# Reading the interface of a minibinder for a Pseudomonas dehydratase subunit

The target is the large subunit of 3-isopropylmalate dehydratase from Pseudomonas, possibly just one domain of it, and the binder has 70 residues.

Target sequence: MRSILAVLSLLALAGCSSVPSDEVQPVPEKRLLAYQQATAHSTQLTVERDTGFLGAGCFVAFSIDRQLVARIGASESASFHVPPGTHVVGIGIDEEGDGLCSKGYLRRELAVTLAAGETGRFRILSDNRIGYDIRQLD

Starting binder: QERMKEFVEKLKQAVKAAKGDKEKLEKSFEELFDEAGPEYTLLADGVAYILKQDNVDYEESIEQVFLELQ

Modelled complex:
């Protein structure tokens, strides 16, 4: 029997993208850099990073409106209080990271429009073909 | 089996050339990844994890990361 074919099929389904974490931890306060205080009119933006697939060796930089607001590890989550309206969320290289973590190139952005009282939810994932990505959850 | 396979071979050659000198190896890896695009970010993350481990075979571990990315 060609178990290689069965294994390749399973890897294509299970190993191509990361999976959400069953037990997320809050990003520690030292790595939360902005938007941590609610205002009377703010809305909420949350982000969760999937489990580490091949190595949670590096943080991923998370930005709102191209301002660095968190350095996010695998299986971590954070919440932010932003004004209602349109925001650009993004991920990038952890410029403060050690060794290889500050090298290379990563830039993924997406726009979101949030009404008052709405919560925007985002997921940082990895995919073997495209690297890290960020997607909005429903 | 493309540019990433060629890049992985360069990493393995750097391991051999370092002959156990971890500082030399880390500098070689930083130079190789310095020009990498986004498709190499997961490989860089996995190699960064490998370099933080004690008593691992770097060449075998790098090959494992590459195979998982296929």
């Amino acid at each position: 029997m060609r178990s290689i074919l069965a294994v390749l099929s399973l890897l294509a389904l299970a190993g191509c993208s990361s999976v959400p974490s069953d037990e997320v931890q809050p990003v520690p306060e030292k790595r939360l850099l902005a938007y941590q205080q609610a205002t009377a009119h703010s809305t909420q933006l949350t982000v969760e990073r999937d489990t580490g697939f091949l190595g949670a060796g590096c943080f991923v930089a998370f930005s709102i409106d191209r301002q660095l607001v968190a350095r996010i590890g695998a299986s971590e989550s954070a919440s932010f209080h932003v004004p209602p309206g349109t925001h650009v969320v993004g991920i990038g290289i952890d410029e403060e990271g050690d060794g290889l973590c500050s090298k290379g190139y990563l830039r993924r952005e997406l726009a979101v429009t949030l009404a008052a009282g709405e919560t925007g939810r985002f997921r940082i994932l990895s995919d073997n073909r495209i690297g890290y990505d960020i997607r909005q959850l429903d | 089996q493309e540019r990433m396979k060629e890049f992985v071979e360069k990493l393995k050659q750097a391991v051999k050339a370092a002959k156990g000198d971890k500082e030399k190896l880390e500098k070689s890896f930083e130079e190789l990844f310095d020009e990498a695009g986004p498709e190499y970010t997961l490989l860089a993350d996995g190699v960064a994890y490998i370099l933080k481990q004690d008593n691992v075979d770097y060449e075998e571990s790098i090959e494992q990361v590459f195979l998982e990315l296929q």

The site is mostly loop. On the target, F53 through C58 form one stretch, with R49 and Y132 nearby on strands. Another stretch runs from G99 to L106 and includes the helical L100, and a third spans S126 to Y132.

The binder begins with helix 2 against target L100 and K103, helix 3 across the middle of the site, and helix 4 beside target F53, L54 and N128. Nothing here is measured: all structures and outcomes come from a structure prediction model. Each mutant is built on the running best and compared with it, and mutations always refer to the binder.

## 1. L42->A + D45->V

This mutant is less likely to bind, by the model, and has no reliable pose. Binder L42 lies against target S126, G131 and Y132. Binder D45 forms a salt bridge with target R49 and hydrogen bonds to Y132 and the backbone of G57 and C58. Alanine shortens the first side chain and valine removes the second's charge, so either could explain the loss.

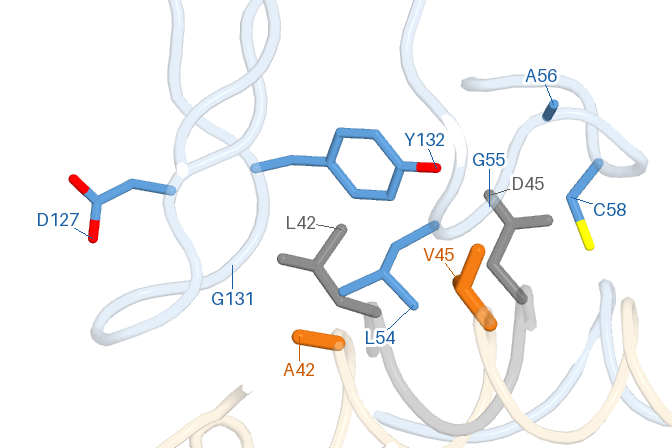
L42->A and D45->V near target G55, C58, G131 and Y132, with old side chains gray, new ones orange and target residues blue. The close-ups each come from a single predicted structure, whose polar contacts are dashed; the text counts only contacts that most of the models share.

## 2. F29->V + V47->I

The predicted chance of binding stays about the same. Both positions touch target L100 before and after, and binder A48 joins them, which suggests some freedom in the size of the hydrophobic groups here. New contacts with target R2 and L5 bring no evident benefit. The starting design remains the running best.

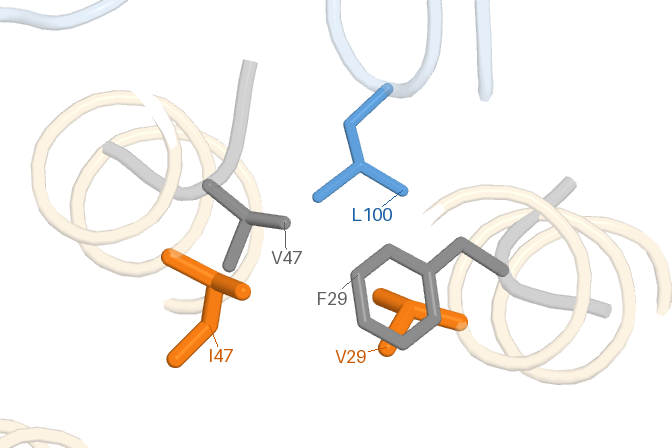
F29->V and V47->I beside target L100.

## 3. E30->Y + K52->M

These mutations are expected to hurt, and the model cannot place the binder with confidence. Binder E30, in helix 2, rests on target G99, L100 and K103, where a rigid ring may fit poorly. Binder K52 donates a hydrogen bond to the target's G57 backbone, which a methionine side chain cannot do.

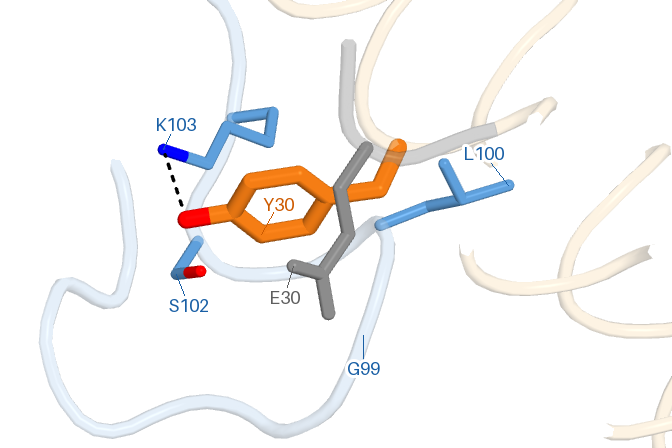
E30->Y near target G99, L100, S102 and K103.

## 4. F29->Y + F33->L

By the model, binding becomes less likely, with no dependable pose. Both phenylalanines of helix 2 contact target L100. Tyrosine may push a hydroxyl into nonpolar surroundings, while leucine offers less surface than the ring it replaces.

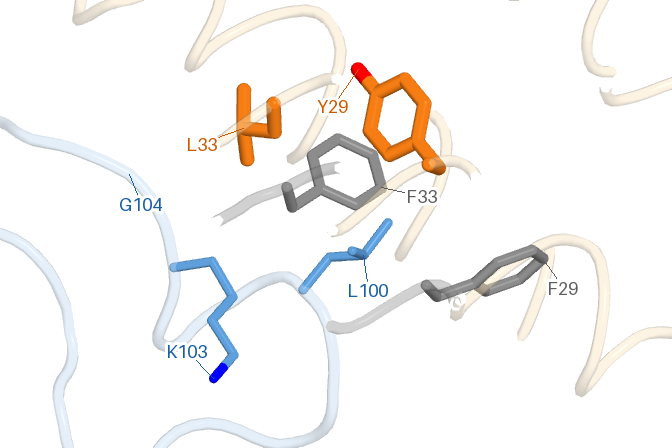
F29->Y and F33->L near target L100, K103 and G104.

## 5. L42->M + L69->F

This pair is expected neither to help nor to hurt, and is not kept. Binder M42 holds on to target S126 and Y132 but loses G131, so a flexible hydrophobic chain seems acceptable. In helix 4, F69 still touches target N128 and takes over a backbone hydrogen bond to it from binder E68.

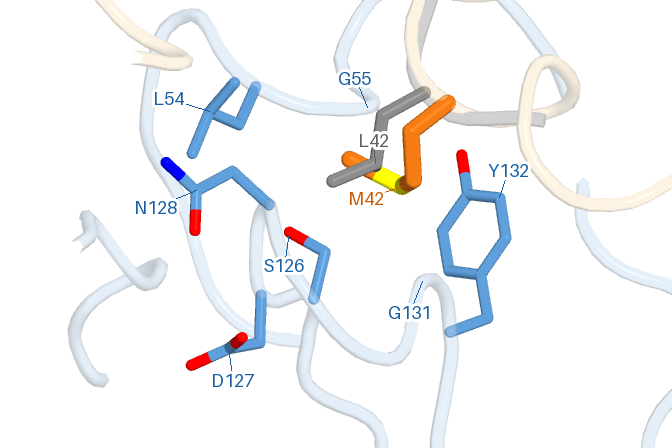
L42->M among target L54, S126, N128, G131 and Y132.

## 6. D45->E + A48->Y

The model rates this mutant less likely to bind and finds no trustworthy pose. Glutamate preserves the charge facing target R49 but lengthens the side chain. Binder A48 only grazes target C58, L100 and C101, and there may be no room for a tyrosine there. This comparison cannot separate the two effects.

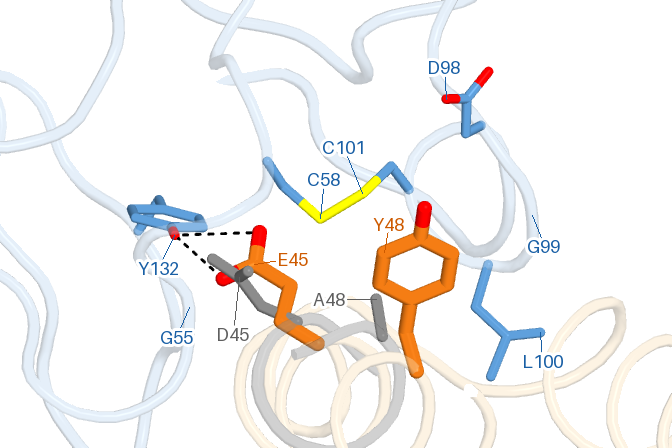
D45->E and A48->Y near target C58, L100, C101 and Y132.

## 7. T41->N + G46->K

This mutant is far more likely to bind, by the model, and becomes the running best. Binder N41 keeps threonine's contact with target Y132 and adds a hydrogen bond to the Y105 backbone. Binder G46 has no steady contact, whereas K46 lies along target L54 and G55 and hydrogen bonds to the backbone of F53 and G55.

Loops often leave backbone groups exposed, and these longer polar side chains plausibly take advantage of that, though their shares of the gain are unknown. Elsewhere, binder D34 gains a backbone hydrogen bond with target G104, while binder L42 slips off G131 and Y132.

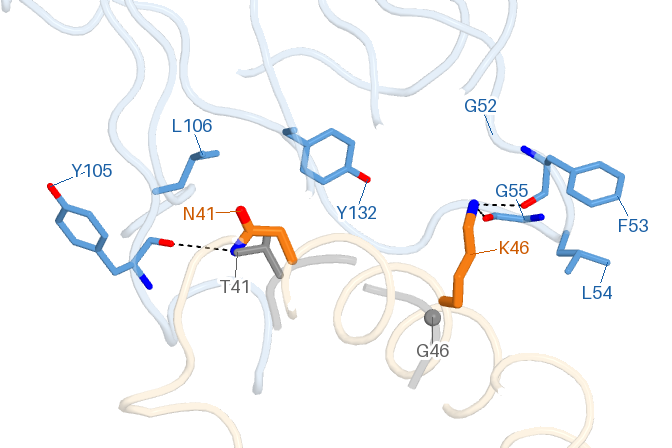
T41->N and G46->K near target F53, L54, G55, Y105 and Y132.

## 8. D34->E + D45->E

Lengthening both acids is expected to help, and both mutations carry forward. Binder E34 makes the same backbone bond to target G104 as aspartate. Binder E45 retains the R49 salt bridge and side-chain hydrogen bonds to target G57, C58 and Y132. It now rests on F53 and C58, though no longer on Y132, and its own backbone bond with G57 is gone.

Binder L42 and K46 also settle against target F53, at the cost of some earlier contacts, so better packing around that ring may contribute. The result casts suspicion on A48->Y in mutant 6, although the background differs.

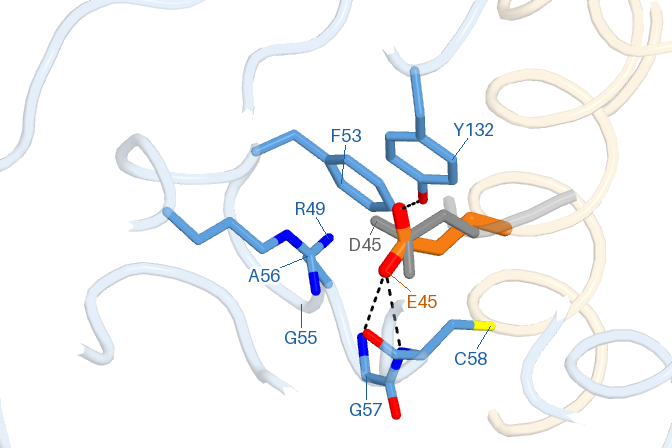
D45->E among target R49, F53, A56, G57, C58 and Y132.

## 9. E35->L + A36->S

Binding is much less likely for this mutant, by the model. In the loop after helix 2, binder E35 leans on target Y105, but L35 makes no lasting contact. Binder S36 preserves alanine's backbone hydrogen bond with Y105. Binder L42 leaves target F53, and E34 gains a salt bridge with target K103. These modest shifts do not fully explain so large a drop.

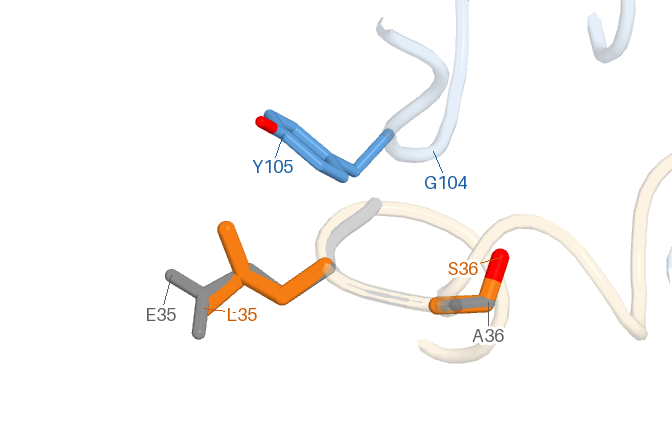
E35->L and A36->S beside target G104 and Y105.

## 10. L42->H + Y49->N

The pair is expected to hurt badly, and no convincing pose remains. Binder L42 and Y49 both touch target F53, with Y49 also covering G55. More polar replacements probably strip away the hydrophobic cover that suits this phenylalanine.

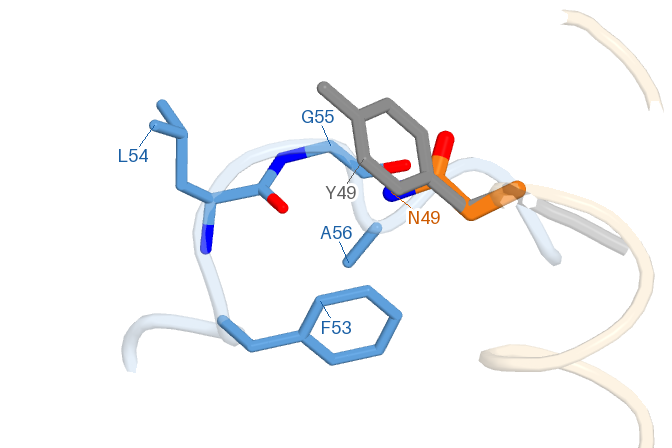
Y49->N, laid onto the earlier design's pose, near target F53, L54, G55 and A56.

## 11. F29->Y + E30->Y

The model finds this mutant far less likely to bind and cannot settle on a pose. Both tyrosines fall where helix 2 meets target L100, with position 30 also facing G99 and K103. Each has appeared in an earlier setback, which fits crowding or a poorly placed hydroxyl without identifying the culprit.

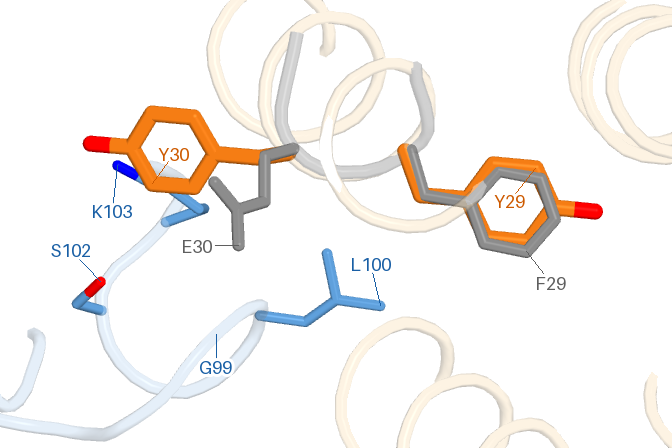
F29->Y and E30->Y, laid onto the earlier design's pose, near target G99, L100 and K103.

## 12. F33->I + E35->D

Here the predicted chance of binding falls sharply, and the pose becomes uncertain. Binder F33 contacts target L100 and shares a backbone hydrogen bond with G104, while binder E35 touches Y105. Both replacements are smaller and may fall short of their partners.

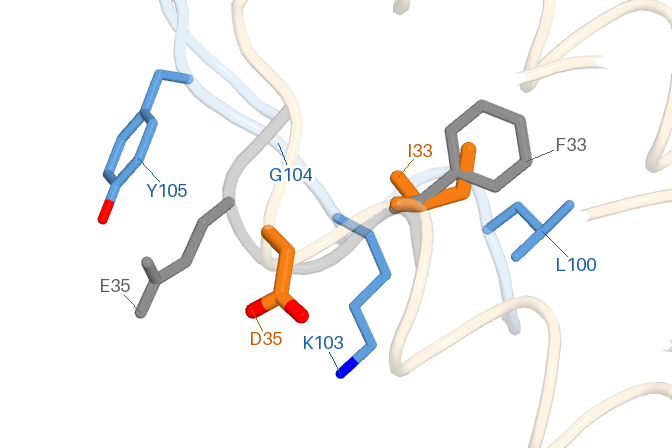
F33->I and E35->D, laid onto the earlier design's pose, near target L100, G104 and Y105.

## 13. F29->Y + P38->V

A large loss is expected, with no reliable placement of the binder. Binder P38 starts helix 3 and touches target L106, so valine may disturb both the local backbone and that contact. F29->Y, facing target L100, again accompanies a setback. Since valine is tolerated there in mutant 2, the added hydroxyl is a reasonable suspect.

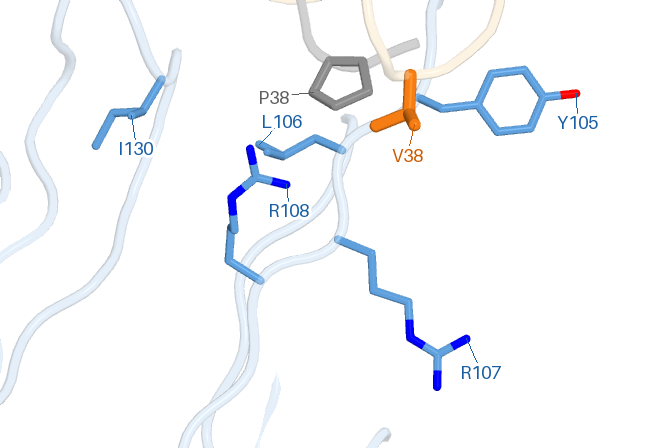
P38->V near target Y105, L106, R108 and I130.

## 14. E39->K + E45->K

Reversing these charges makes binding far less likely, by the model, and leaves no credible pose. Lysine at 45 would face the positive target R49 and could not accept the hydrogen bonds that glutamate does. Binder E39 only brushes target R129, I130 and G131, so position 45 is the likelier cause, though K39 may also be repelled by R129.

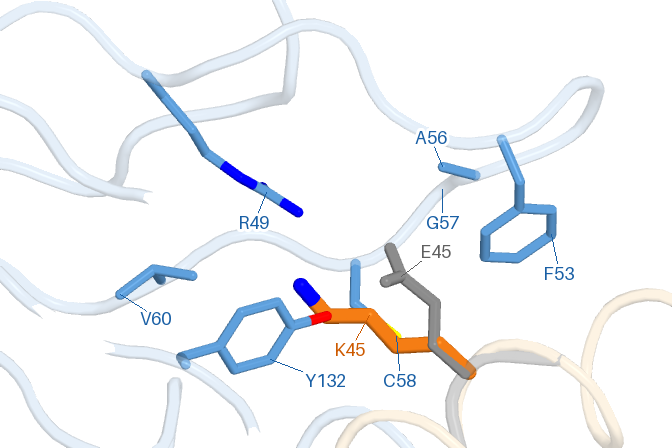
E45->K, laid onto the earlier design's pose, near target R49, G57, C58 and Y132.

## 15. L42->I + N55->D

This mutant is more likely to bind, by the model, and is the new running best. Binder I42 trades leucine's contact with target F53 for S126, G131 and Y132, the patch that L42 occupies in the starting design. Binder N41 picks up target G131 but loses its bond to Y105, and binder E45 loses its bond to G57.

Binder position 55, in a loop, has no steady target contact as either residue. A better fit of the branched isoleucine is therefore plausible, but a contribution from D55 cannot be excluded.

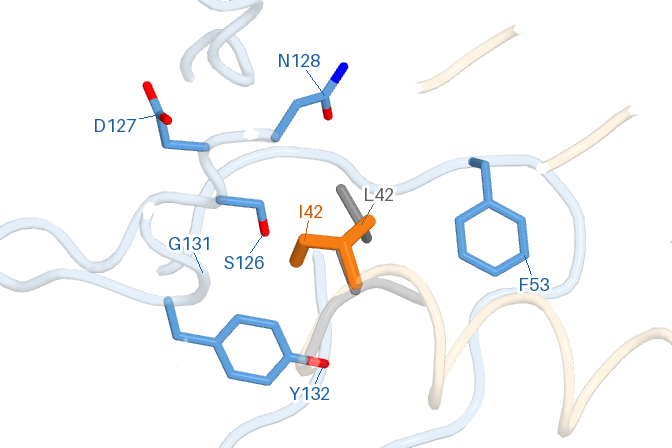
L42->I among target F53, S126, G131 and Y132.

## 16. A36->F + I42->T

These changes are expected to hurt a great deal, and the model loses confidence in the pose. Threonine is branched like isoleucine but is smaller and polar, probably a poorer match for target S126, G131 and Y132. A bulky ring at binder position 36 could also disrupt its close backbone pairing with target Y105.

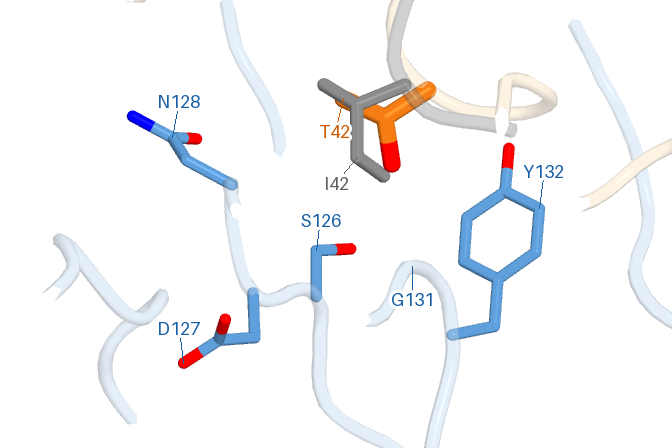
I42->T, laid onto the earlier design's pose, near target S126, G131 and Y132.

## 17. I42->Q + A44->G

By the model, this mutant is much less likely to bind and has no well-defined pose. Glutamine brings a polar amide to the patch beside target Y132. Binder A44 hardly reaches target L100, but glycine tends to destabilize helices and could loosen helix 3.

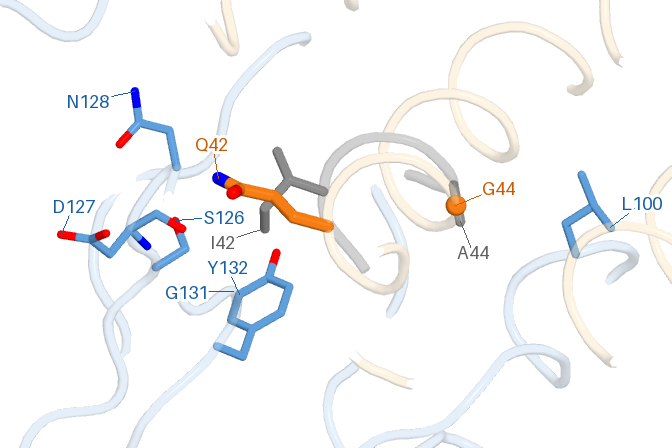
I42->Q and A44->G near target L100, S126, G131 and Y132.

## 18. P38->F + Y49->L

The predicted outcome is far worse, again without a dependable pose. Binder P38 now only skims the target around L106, R108 and I130, and phenylalanine may be too large for that gap. Leucine keeps binder position 49 hydrophobic but lacks the flat ring that covers target F53 and G55.

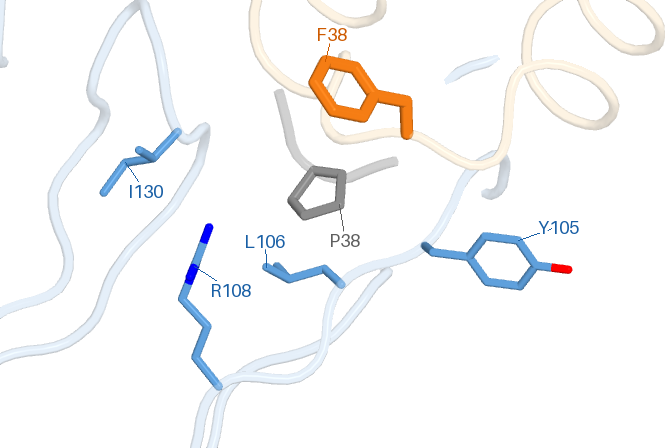
P38->F, laid onto the earlier design's pose, near target Y105, L106, R108 and I130.

## 19. E30->M + E68->D

The model makes binding far less likely and offers no secure pose. Methionine removes the negative charge at binder position 30, next to target K103. Tyrosine does so too, so charge may matter here, even though no salt bridge is predicted for E30. Binder E68 has only a glancing contact with target N128, which gives little reason for its shortening to matter.

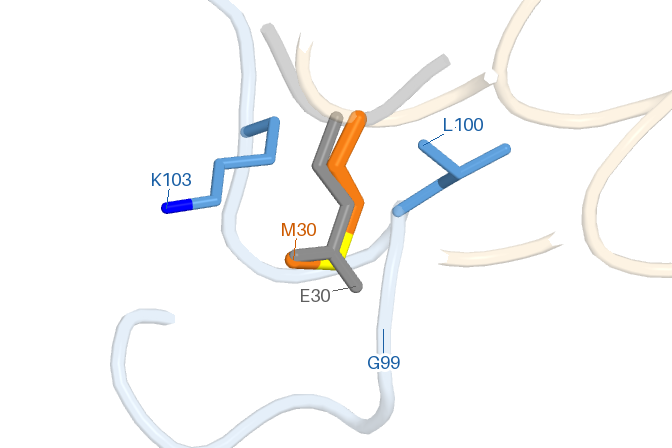
E30->M near target G99, L100 and K103.

## What the target wants from a binder

The best design overall is mutant 15, carrying D34->E + T41->N + L42->I + D45->E + G46->K + N55->D. It is far more likely to bind than the starting design, by the model, and its interface is predicted with confidence.

Final binder: QERMKEFVEKLKQAVKAAKGDKEKLEKSFEELFEEAGPEYNILAEKVAYILKQDDVDYEESIEQVFLELQ

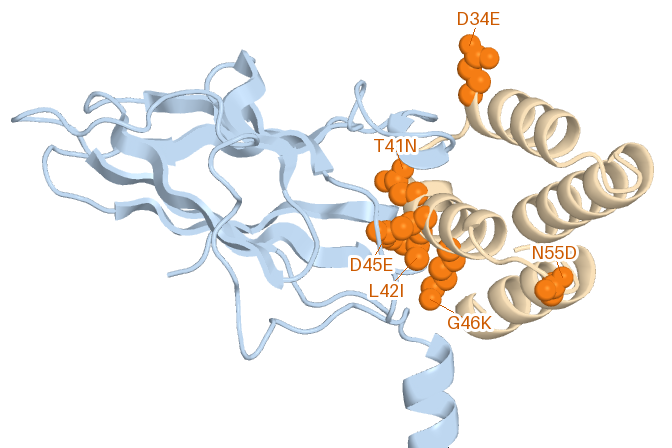
The whole final complex, with the target pale blue, the binder pale orange and side chains that differ from the start as orange spheres.

The predictions favor an interface centered on binder helix 3. Position 45 calls for an acid, glutamate in the best design, which pairs with target R49 and hydrogen bonds to Y132 and the C58 backbone. Position 42 suits a sizable hydrophobic side chain, such as isoleucine, against target S126, G131 and Y132. Binder N41 and K46 arrive together in the largest gain. In the final complex, N41 bonds to the target's Y132 backbone, while K46 and binder Y49 lie against target F53.

Around target L100, the model favors nonpolar cover from binder F29, F33, V47 and A48, with E30 kept beside target K103. Binder F33, E34 and A36 pair their backbones with target G104 and Y105, and binder E35 rests on Y105.

The changes to avoid, on these predictions, are loss of the acid at 30 or 45, small or polar residues at 42, tyrosine at 29, and bulky rings at 36, 38 or 48. Replacing binder F33, E35, P38 or Y49 also accompanies losses. Every mutant changes two positions at once, so these preferences are inferences from pairs.